Mutations in a minibinder designed against a bacterial head-tail adaptor protein

The target was a bacterial head-tail adaptor protein.

Target sequence: MAILANRRNALMKIGKLRHRVTVQESTRVNDSMGGGREEWSDLFSAWTNVKPIKGERRYEAMQVKGGITHEIEMRYRPGITVHHRIVYDGRIFEIVNVYPDEIKTMLTIECSEVV

Starting binder sequence: SSEDELSEEEEALFNILVPEFKKLFKKYSGEELNENLVILAALLLVTGKLKDKRRVFDMPPEFFKEVKKMLKKAKKKVKKQQ

Modelled complex:
């Protein structure tokens, strides 16, 4: 089936969505004394594939400022930006780049894990 | 080869499911699911494979109960057209 053949890549990636993550946004919270801080709140949770970058790709990924350590895959959604972060199992991932595929079925998100 | 085509029954079912799944998803999420994901969902329903791929939609169990009802209604409609 031509329709299924055109979606084979997405079907393979969907089968690997095993990690439940939360995408967060920051908000500035001020008090009456003029103090301000950044607070993170949950936007949504999603099934993803959290993949560490390995092999020769790891060397190239570490050349990016901040060092990309992981790729996180999920279904396409609009509105995810580098100003969001991803939390998984108590681990914090800062978003470096967000890449939709050509037909907007999947996102690949390059992340730097905060240790 | 016929591997690239849905059967007539499957195609009729697919054509009903595409708009219905999109509508149901928007009702529960408030967002329009990308058209290519709607097509994928309809294909998974037609082929009986949605159960193993439900996670990608990030929807609560009650959504999938409604999807099951929608599928049953669509199947009845296809049989009635025969």
């Amino acid at each position: 089936m031509a329709i299924l053949a055109n979606r084979r890549n997405a079907l393979m990636k969907i089968g690997k969505l095993r990690h439940r993550v939360t995408v967060q946004e920051s908000t500035r919270v001020n008090d009456s004394m003029g103090g301000g801080r950044e607070e993170w709140s949950d936007l949504f949770s999603a099934w993803t594939n959290v993949k560490p970058i390995k092999g020769e790709r790891r060397y190239e990924a570490m050349q990016v400022k901040g060092g990309i350590t992981h790729e996180i895959e999920m279904r396409y959604r609009p509105g995810i930006t580098v100003h969001h972060r991803i939390v998984y199992d108590g681990r914090i991932f800062e978003i470096v780049n967000v890449y939709p595929d050509e037909i907007k079925t999947m996102l690949t998100i390059e992340c730097s894990e905060v240790v | 080869s016929s591997e690239d085509e849905l059967s007539e029954e499957e195609e009729a079912l697919f054509n009903i499911l595409v708009p219905e799944f999109k509508k149901l998803f928007k009702k529960y999420s408030g967002e329009e699911l990308n058209e290519n994901l709607v097509i994928l969902a309809a294909l998974l329903l037609v082929t009986g494979k949605l159960k193993d791929k439900r996670r990608v939609f990030d929807m609560p169990p009650e959504f999938f109960k409604e999807v099951k009802k929608m599928l049953k209604k669509a199947k009845k409609k296809v049989k009635k057209q025969q």

All structures and binding outcomes described here were computed predictions, not experimental measurements.

Trial 1 introduced L33N+D58N. Binder Leu33 lay against target Arg75, while Asp58, also in a loop, formed salt bridges with target Arg20 and Arg75, touched Ala46 and hydrogen-bonded to the Trp47 backbone. The variant showed greatly reduced predicted binding. It could not be placed reliably on the target. Removing a negative charge beside two arginines was a plausible cause, although L33N may have contributed.

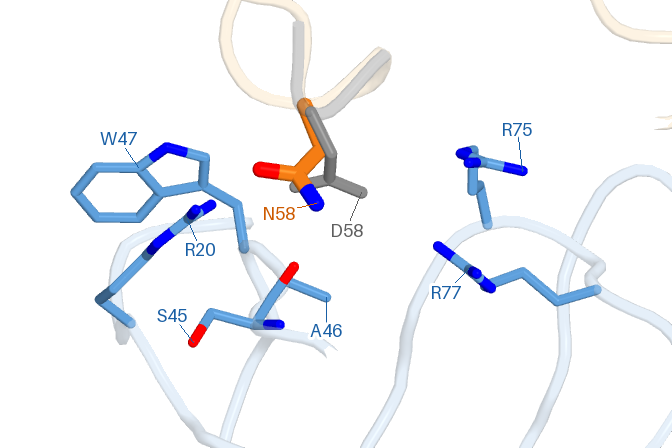
D58N overlaid on the earlier pose near target Arg20, Trp47 and Arg75, with the old side chain gray, the new one orange and target residues blue. The close-ups each come from a single predicted structure, whose polar contacts are dashed; a bond that most other predictions lack is treated as absent in the text.

Trial 2 tested L37D+K53L. Leu37, in binder helix 2, contacted target Arg75 and Thr105, and Lys53, in helix 3, contacted target Ile14. The pair left a weaker predicted binder. Asp37 formed a salt bridge with target Arg75 and Leu53 made no lasting contact, but the binder shifted, losing contacts with target Arg7, Arg77 and Lys104. The new charge pair apparently could not replace the lost packing.

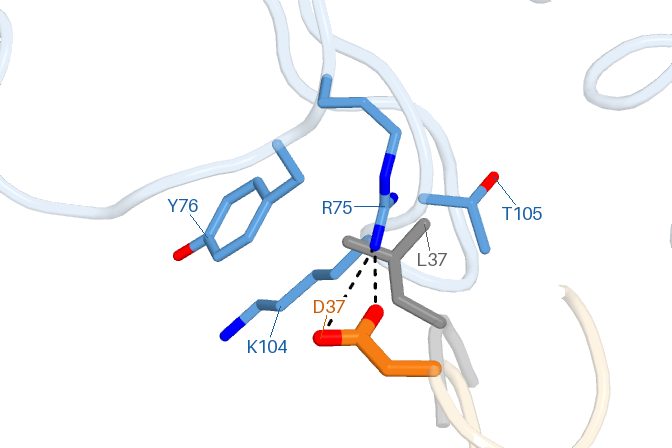
L37D beside target Arg75, Tyr76 and Thr105.

Trial 3 made K49R+E66K, at a loop position and a helix 4 position that had no stable contact with the target. Carrying both, the binder was improved in predicted binding and became the working design. Neither new residue engaged the target consistently, so the contacts did not explain the gain.

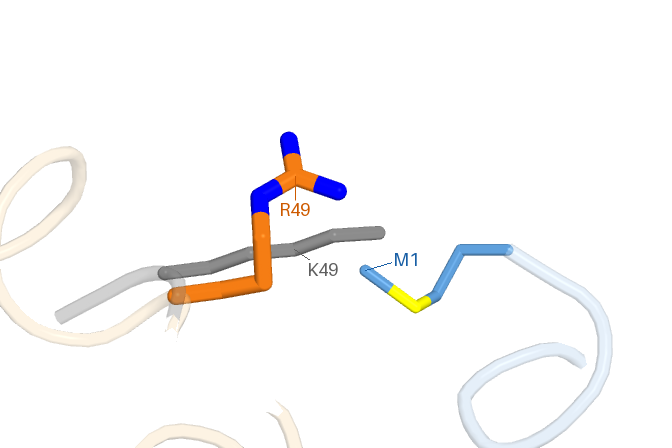
K49R with target Met1.

Trial 4 applied E31D+F57L. The binder's loop residue Glu31 formed a salt bridge with target Arg75, which Phe57 in helix 3 only grazed. The variant showed much poorer predicted binding, and no dependable arrangement of the complex emerged. Aspartate keeps the charge but may have been too short to reach the arginine; its effect could not be separated from that of F57L.

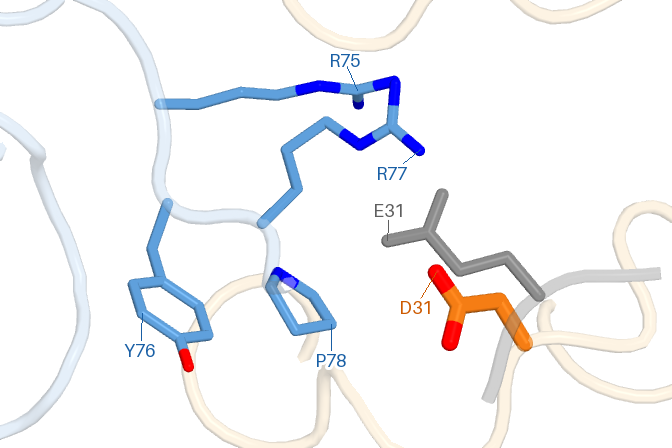
E31D near target Arg75, Tyr76 and Arg77.

Trial 5 combined E31I+D58T. Binder Glu31 paired with target Arg75, and Asp58 at this stage paired with target Arg20, Arg75 and Arg77. The mutations were predicted to leave a far weaker binder. Its position on the target was uncertain, plausibly because two acidic partners of this arginine cluster had been removed at once.

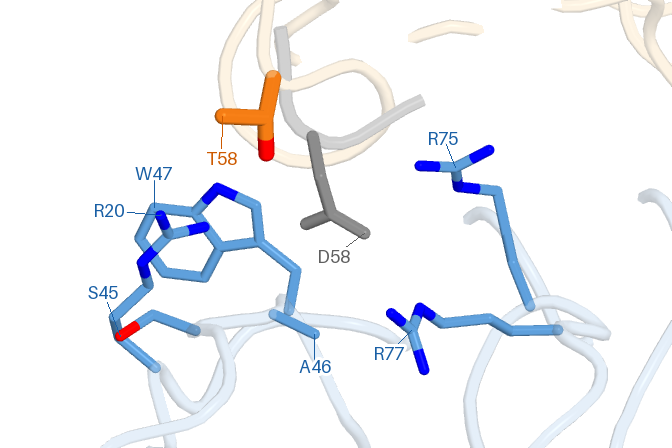
D58T among target Arg20, Trp47, Arg75 and Arg77.

Trial 6 placed R55V+V56L in helix 3. Binder Arg55 rested on target Trp47, while Val56 touched target Ile14, Leu17 and Arg75 and hydrogen-bonded through its backbone to that arginine. With these mutations, modelled binding was severely impaired. Both new residues kept most of the old contacts, but binder Asp58 lost its salt bridges to target Arg75 and Arg77. The bulkier leucine may have displaced the adjoining loop, though R55V could also have been responsible.

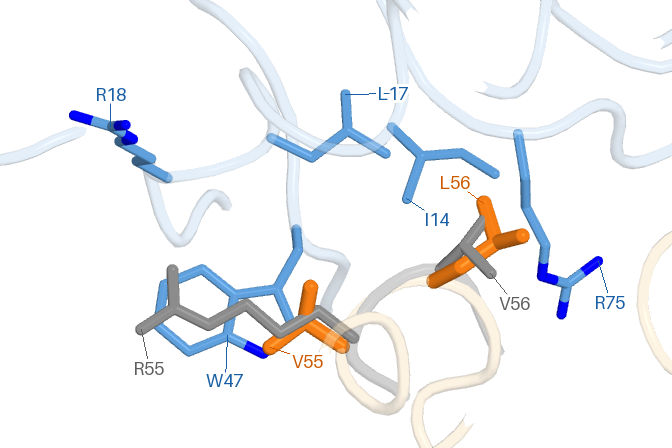
R55V+V56L with target Ile14, Leu17, Trp47 and Arg75.

Trial 7 tested K53L alone, replacing the lysine that lay against target Ile14. The variant showed improved predicted binding and became the working design. Leu53 had no persistent target contact, but binder Leu44 now met target Ile14, and binder Asn34 and Arg49 gained hydrogen bonds to the backbones of target Lys104 and Leu11, respectively. A few packing contacts were lost elsewhere. The benefit therefore seemed indirect, and it pointed to L37D as the likelier liability in trial 2.

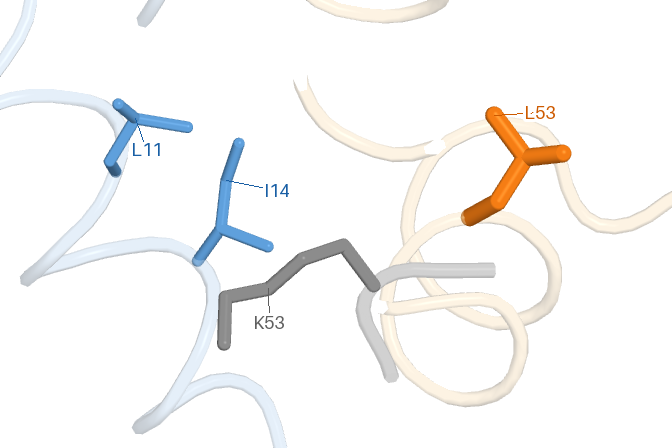
K53L near target Leu11 and Ile14.

Trial 8 introduced F57H where the binder's phenylalanine now leaned on target Arg75. The mutation left an about equally good predicted binder and was not retained. His57 made no regular contact with the target, suggesting that the phenyl ring's contact with the arginine contributed little.

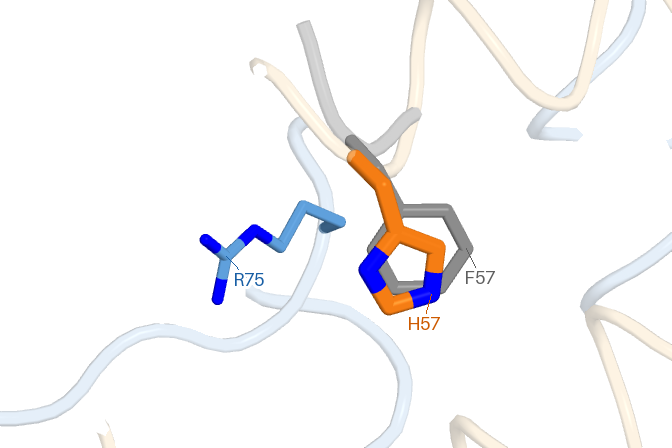
F57H beside target Arg75.

Trial 9 made L6V+L37I. Binder Leu6 sat in a loop without a stable target contact, whereas Leu37 touched target Tyr76 and Thr105. Carrying the pair, the binder was impaired in predicted binding. Ile37 kept both partners and Val6 gained none, so the contacts offered no explanation. One possibility was that β-branched isoleucine suited helix 2 less well than leucine.

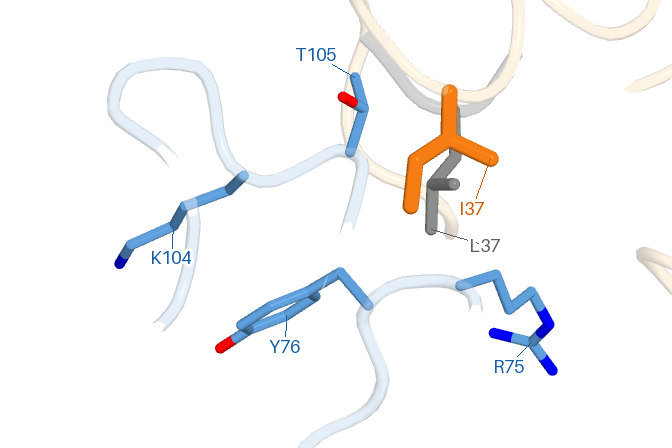
L37I with target Tyr76 and Thr105.

Trial 10 tested F14L+V56A. Phe14, in binder helix 1, had no consistent target partner, and Val56 contacted target Ile14 and Arg75. The variant showed better predicted binding and was adopted as the working design. Ala56 gave up packing against target Arg75 but kept its backbone hydrogen bond to it, as well as the Ile14 contact. A smaller side chain may have let this backbone settle more easily, although Leu14, still making no lasting target contact, could have acted through the binder's fold.

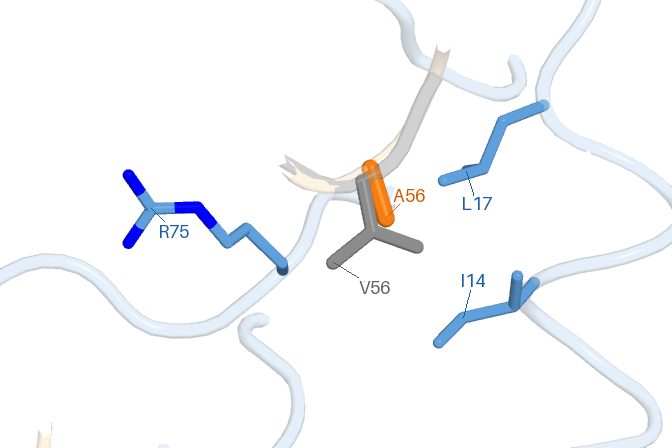
V56A near target Ile14, Leu17 and Arg75.

Trial 11 applied D4G+L40A. The binder's loop residue Asp4 formed a salt bridge with target Arg8, and Leu40 in helix 2 covered Ala10, Leu11 and Ile14 on a helical stretch of the target. The pair left the binder weaker in the prediction. Gly4 only brushed target Leu4 and Ala5, and Ala40 scarcely reached target Arg7 and Leu11. Loss of the charge pair, the hydrophobic cover or both probably accounted for the decline.

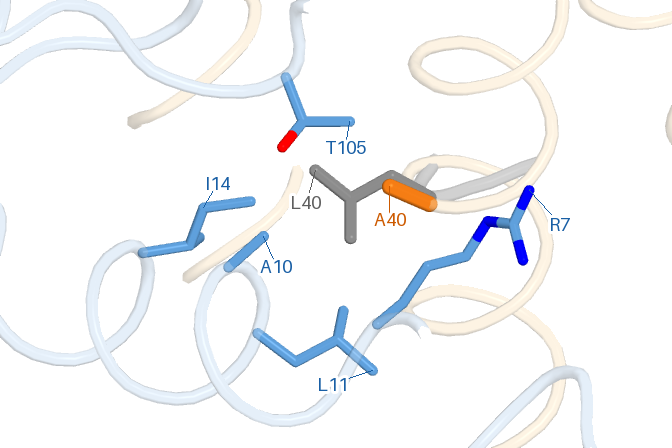
L40A facing target Arg7, Ala10, Leu11 and Ile14.

Trial 12 introduced F25Y+L37Y. Phe25, in binder helix 1, lightly touched target Arg75, and Leu37 sat against target Arg75, Tyr76 and Thr105. With both tyrosines, predicted binding was strongly impaired relative to the working design. Tyr25 remained peripheral, and Tyr37 lost target Tyr76. Despite some new contacts elsewhere, binder Glu31 and Phe57 parted from target Arg75, and binder Asp52 from target Ile14. The large ring at position 37 may have disturbed the surrounding fit.

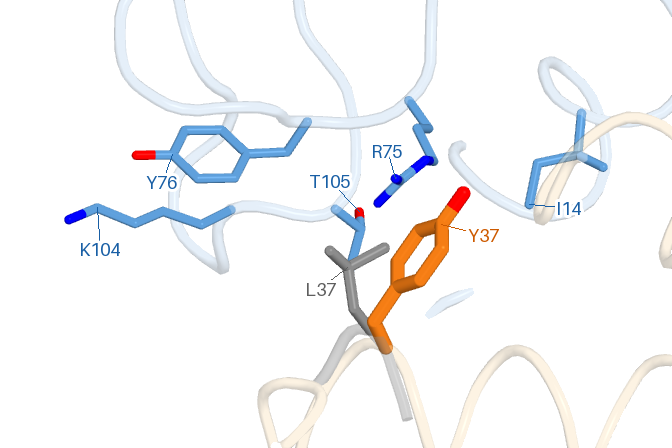
L37Y among target Ile14, Arg75, Tyr76 and Thr105.

Trial 13 combined E31K+A56N. Binder Glu31 paired with target Arg75, while Ala56 hydrogen-bonded to that arginine through its backbone and touched target Ile14. The variant showed sharply reduced predicted binding. Asn56 kept the alanine's contacts, but Lys31 found no stable partner, binder Leu37 lost target Tyr76, and binder Asp58 lost its salt bridge to target Arg20. Charge reversal at position 31 and added bulk at 56 were both plausible causes.

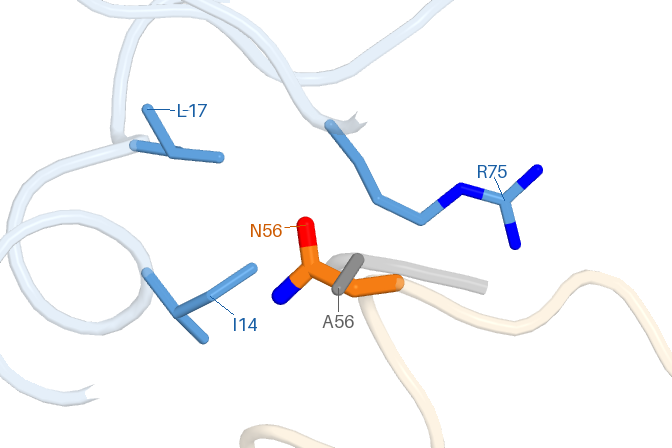
A56N beside target Ile14, Leu17 and Arg75.

Trial 14 made A56E+F57W in helix 3, where Ala56 met target Ile14 and both residues contacted target Arg75. The mutations were predicted to leave a much weaker binder, for which no reliable binding mode was found. Both enlarged the side chain, so crowding may have outweighed any attraction between the glutamate and the arginine.

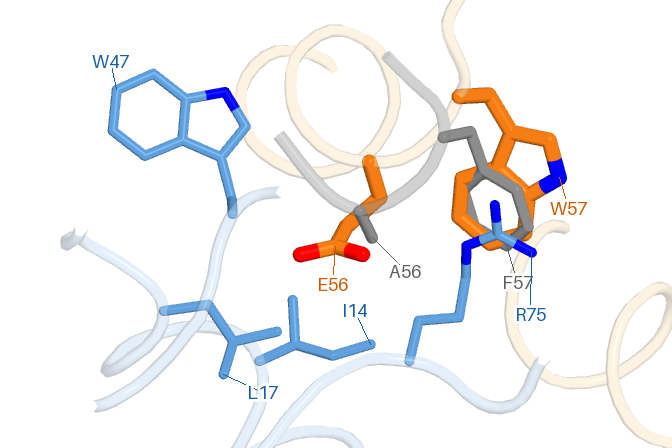
A56E+F57W with target Ile14, Leu17, Trp47 and Arg75.

Trial 15 tested E31F+R55A. Binder Glu31 formed its salt bridge with target Arg75, while Arg55 lay on target Trp47 and hydrogen-bonded to the target's Leu17 backbone, close to the like-charged Arg18. Carrying these mutations, the binder was impaired in computed binding. Phe31 did not engage the target consistently, and Ala55 kept only the Trp47 contact. Any relief of repulsion apparently failed to offset the lost polar interactions.

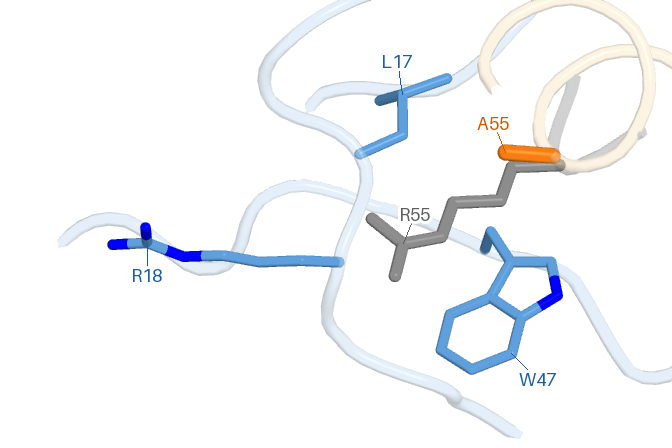
R55A near target Leu17, Arg18 and Trp47.

Trial 16 introduced D58K alone, at the loop aspartate that paired with target Arg20. The variant showed greatly reduced predicted binding. Lys58 lay against the same arginine, putting two positive charges where a salt bridge had been. This single mutation supported a preference for an acidic residue here, consistent with trials 1 and 5.

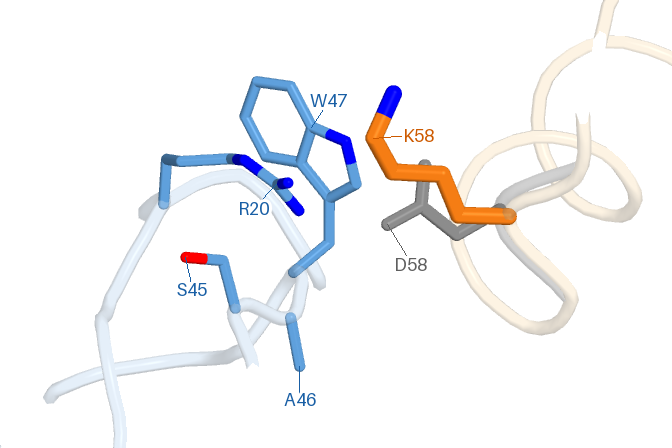
D58K beside target Arg20, Ala46 and Trp47.

The best design overall was that of trial 10, which carried F14L+K49R+K53L+V56A+E66K. It was predicted to bind far better than the starting design, with a confidently modelled interface.

Final binder sequence: SSEDELSEEEEALLNILVPEFKKLFKKYSGEELNENLVILAALLLVTGRLKDLRRAFDMPPEFFKKVKKMLKKAKKKVKKQQ

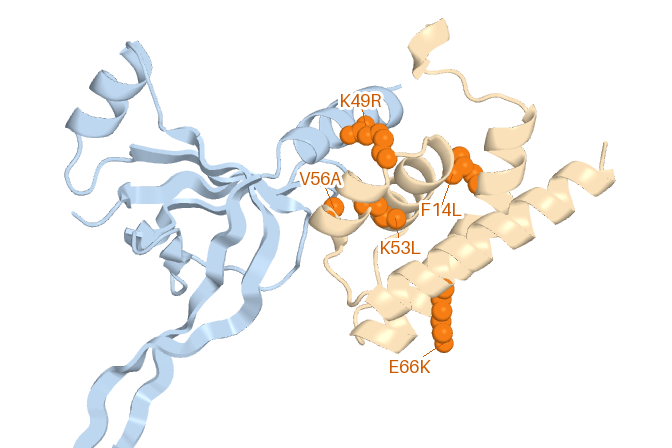
The final complex, with the target pale blue, the binder pale orange and side chains that differ from the start shown as orange spheres.

The predictions favored a binder that met the target's arginines with acidic side chains, Glu31 opposite target Arg75 and Asp58 opposite target Arg20. Every variant altering either fared worse, although only D58K was tested alone. They also favored leucines on binder helix 2, with Leu37 against target Arg75, Tyr76 and Thr105, and Leu40 and Leu44 over the hydrophobic patch at target Leu11 and Ile14. Binder Asn34, Asn36 and Arg49 added hydrogen bonds to the target backbone.

In helix 3, the predictions favored leucine over lysine at position 53, Arg55 against target Trp47, and a small residue at 56 with its backbone bonded to target Arg75, while position 57 accepted histidine as well as phenylalanine. The clearest thing to avoid was positive charge at position 58. On the less certain evidence of paired mutations, the predictions also disfavored replacing Glu31, enlarging residue 56, truncating Leu40, and putting an acidic, β-branched or aromatic side chain at position 37.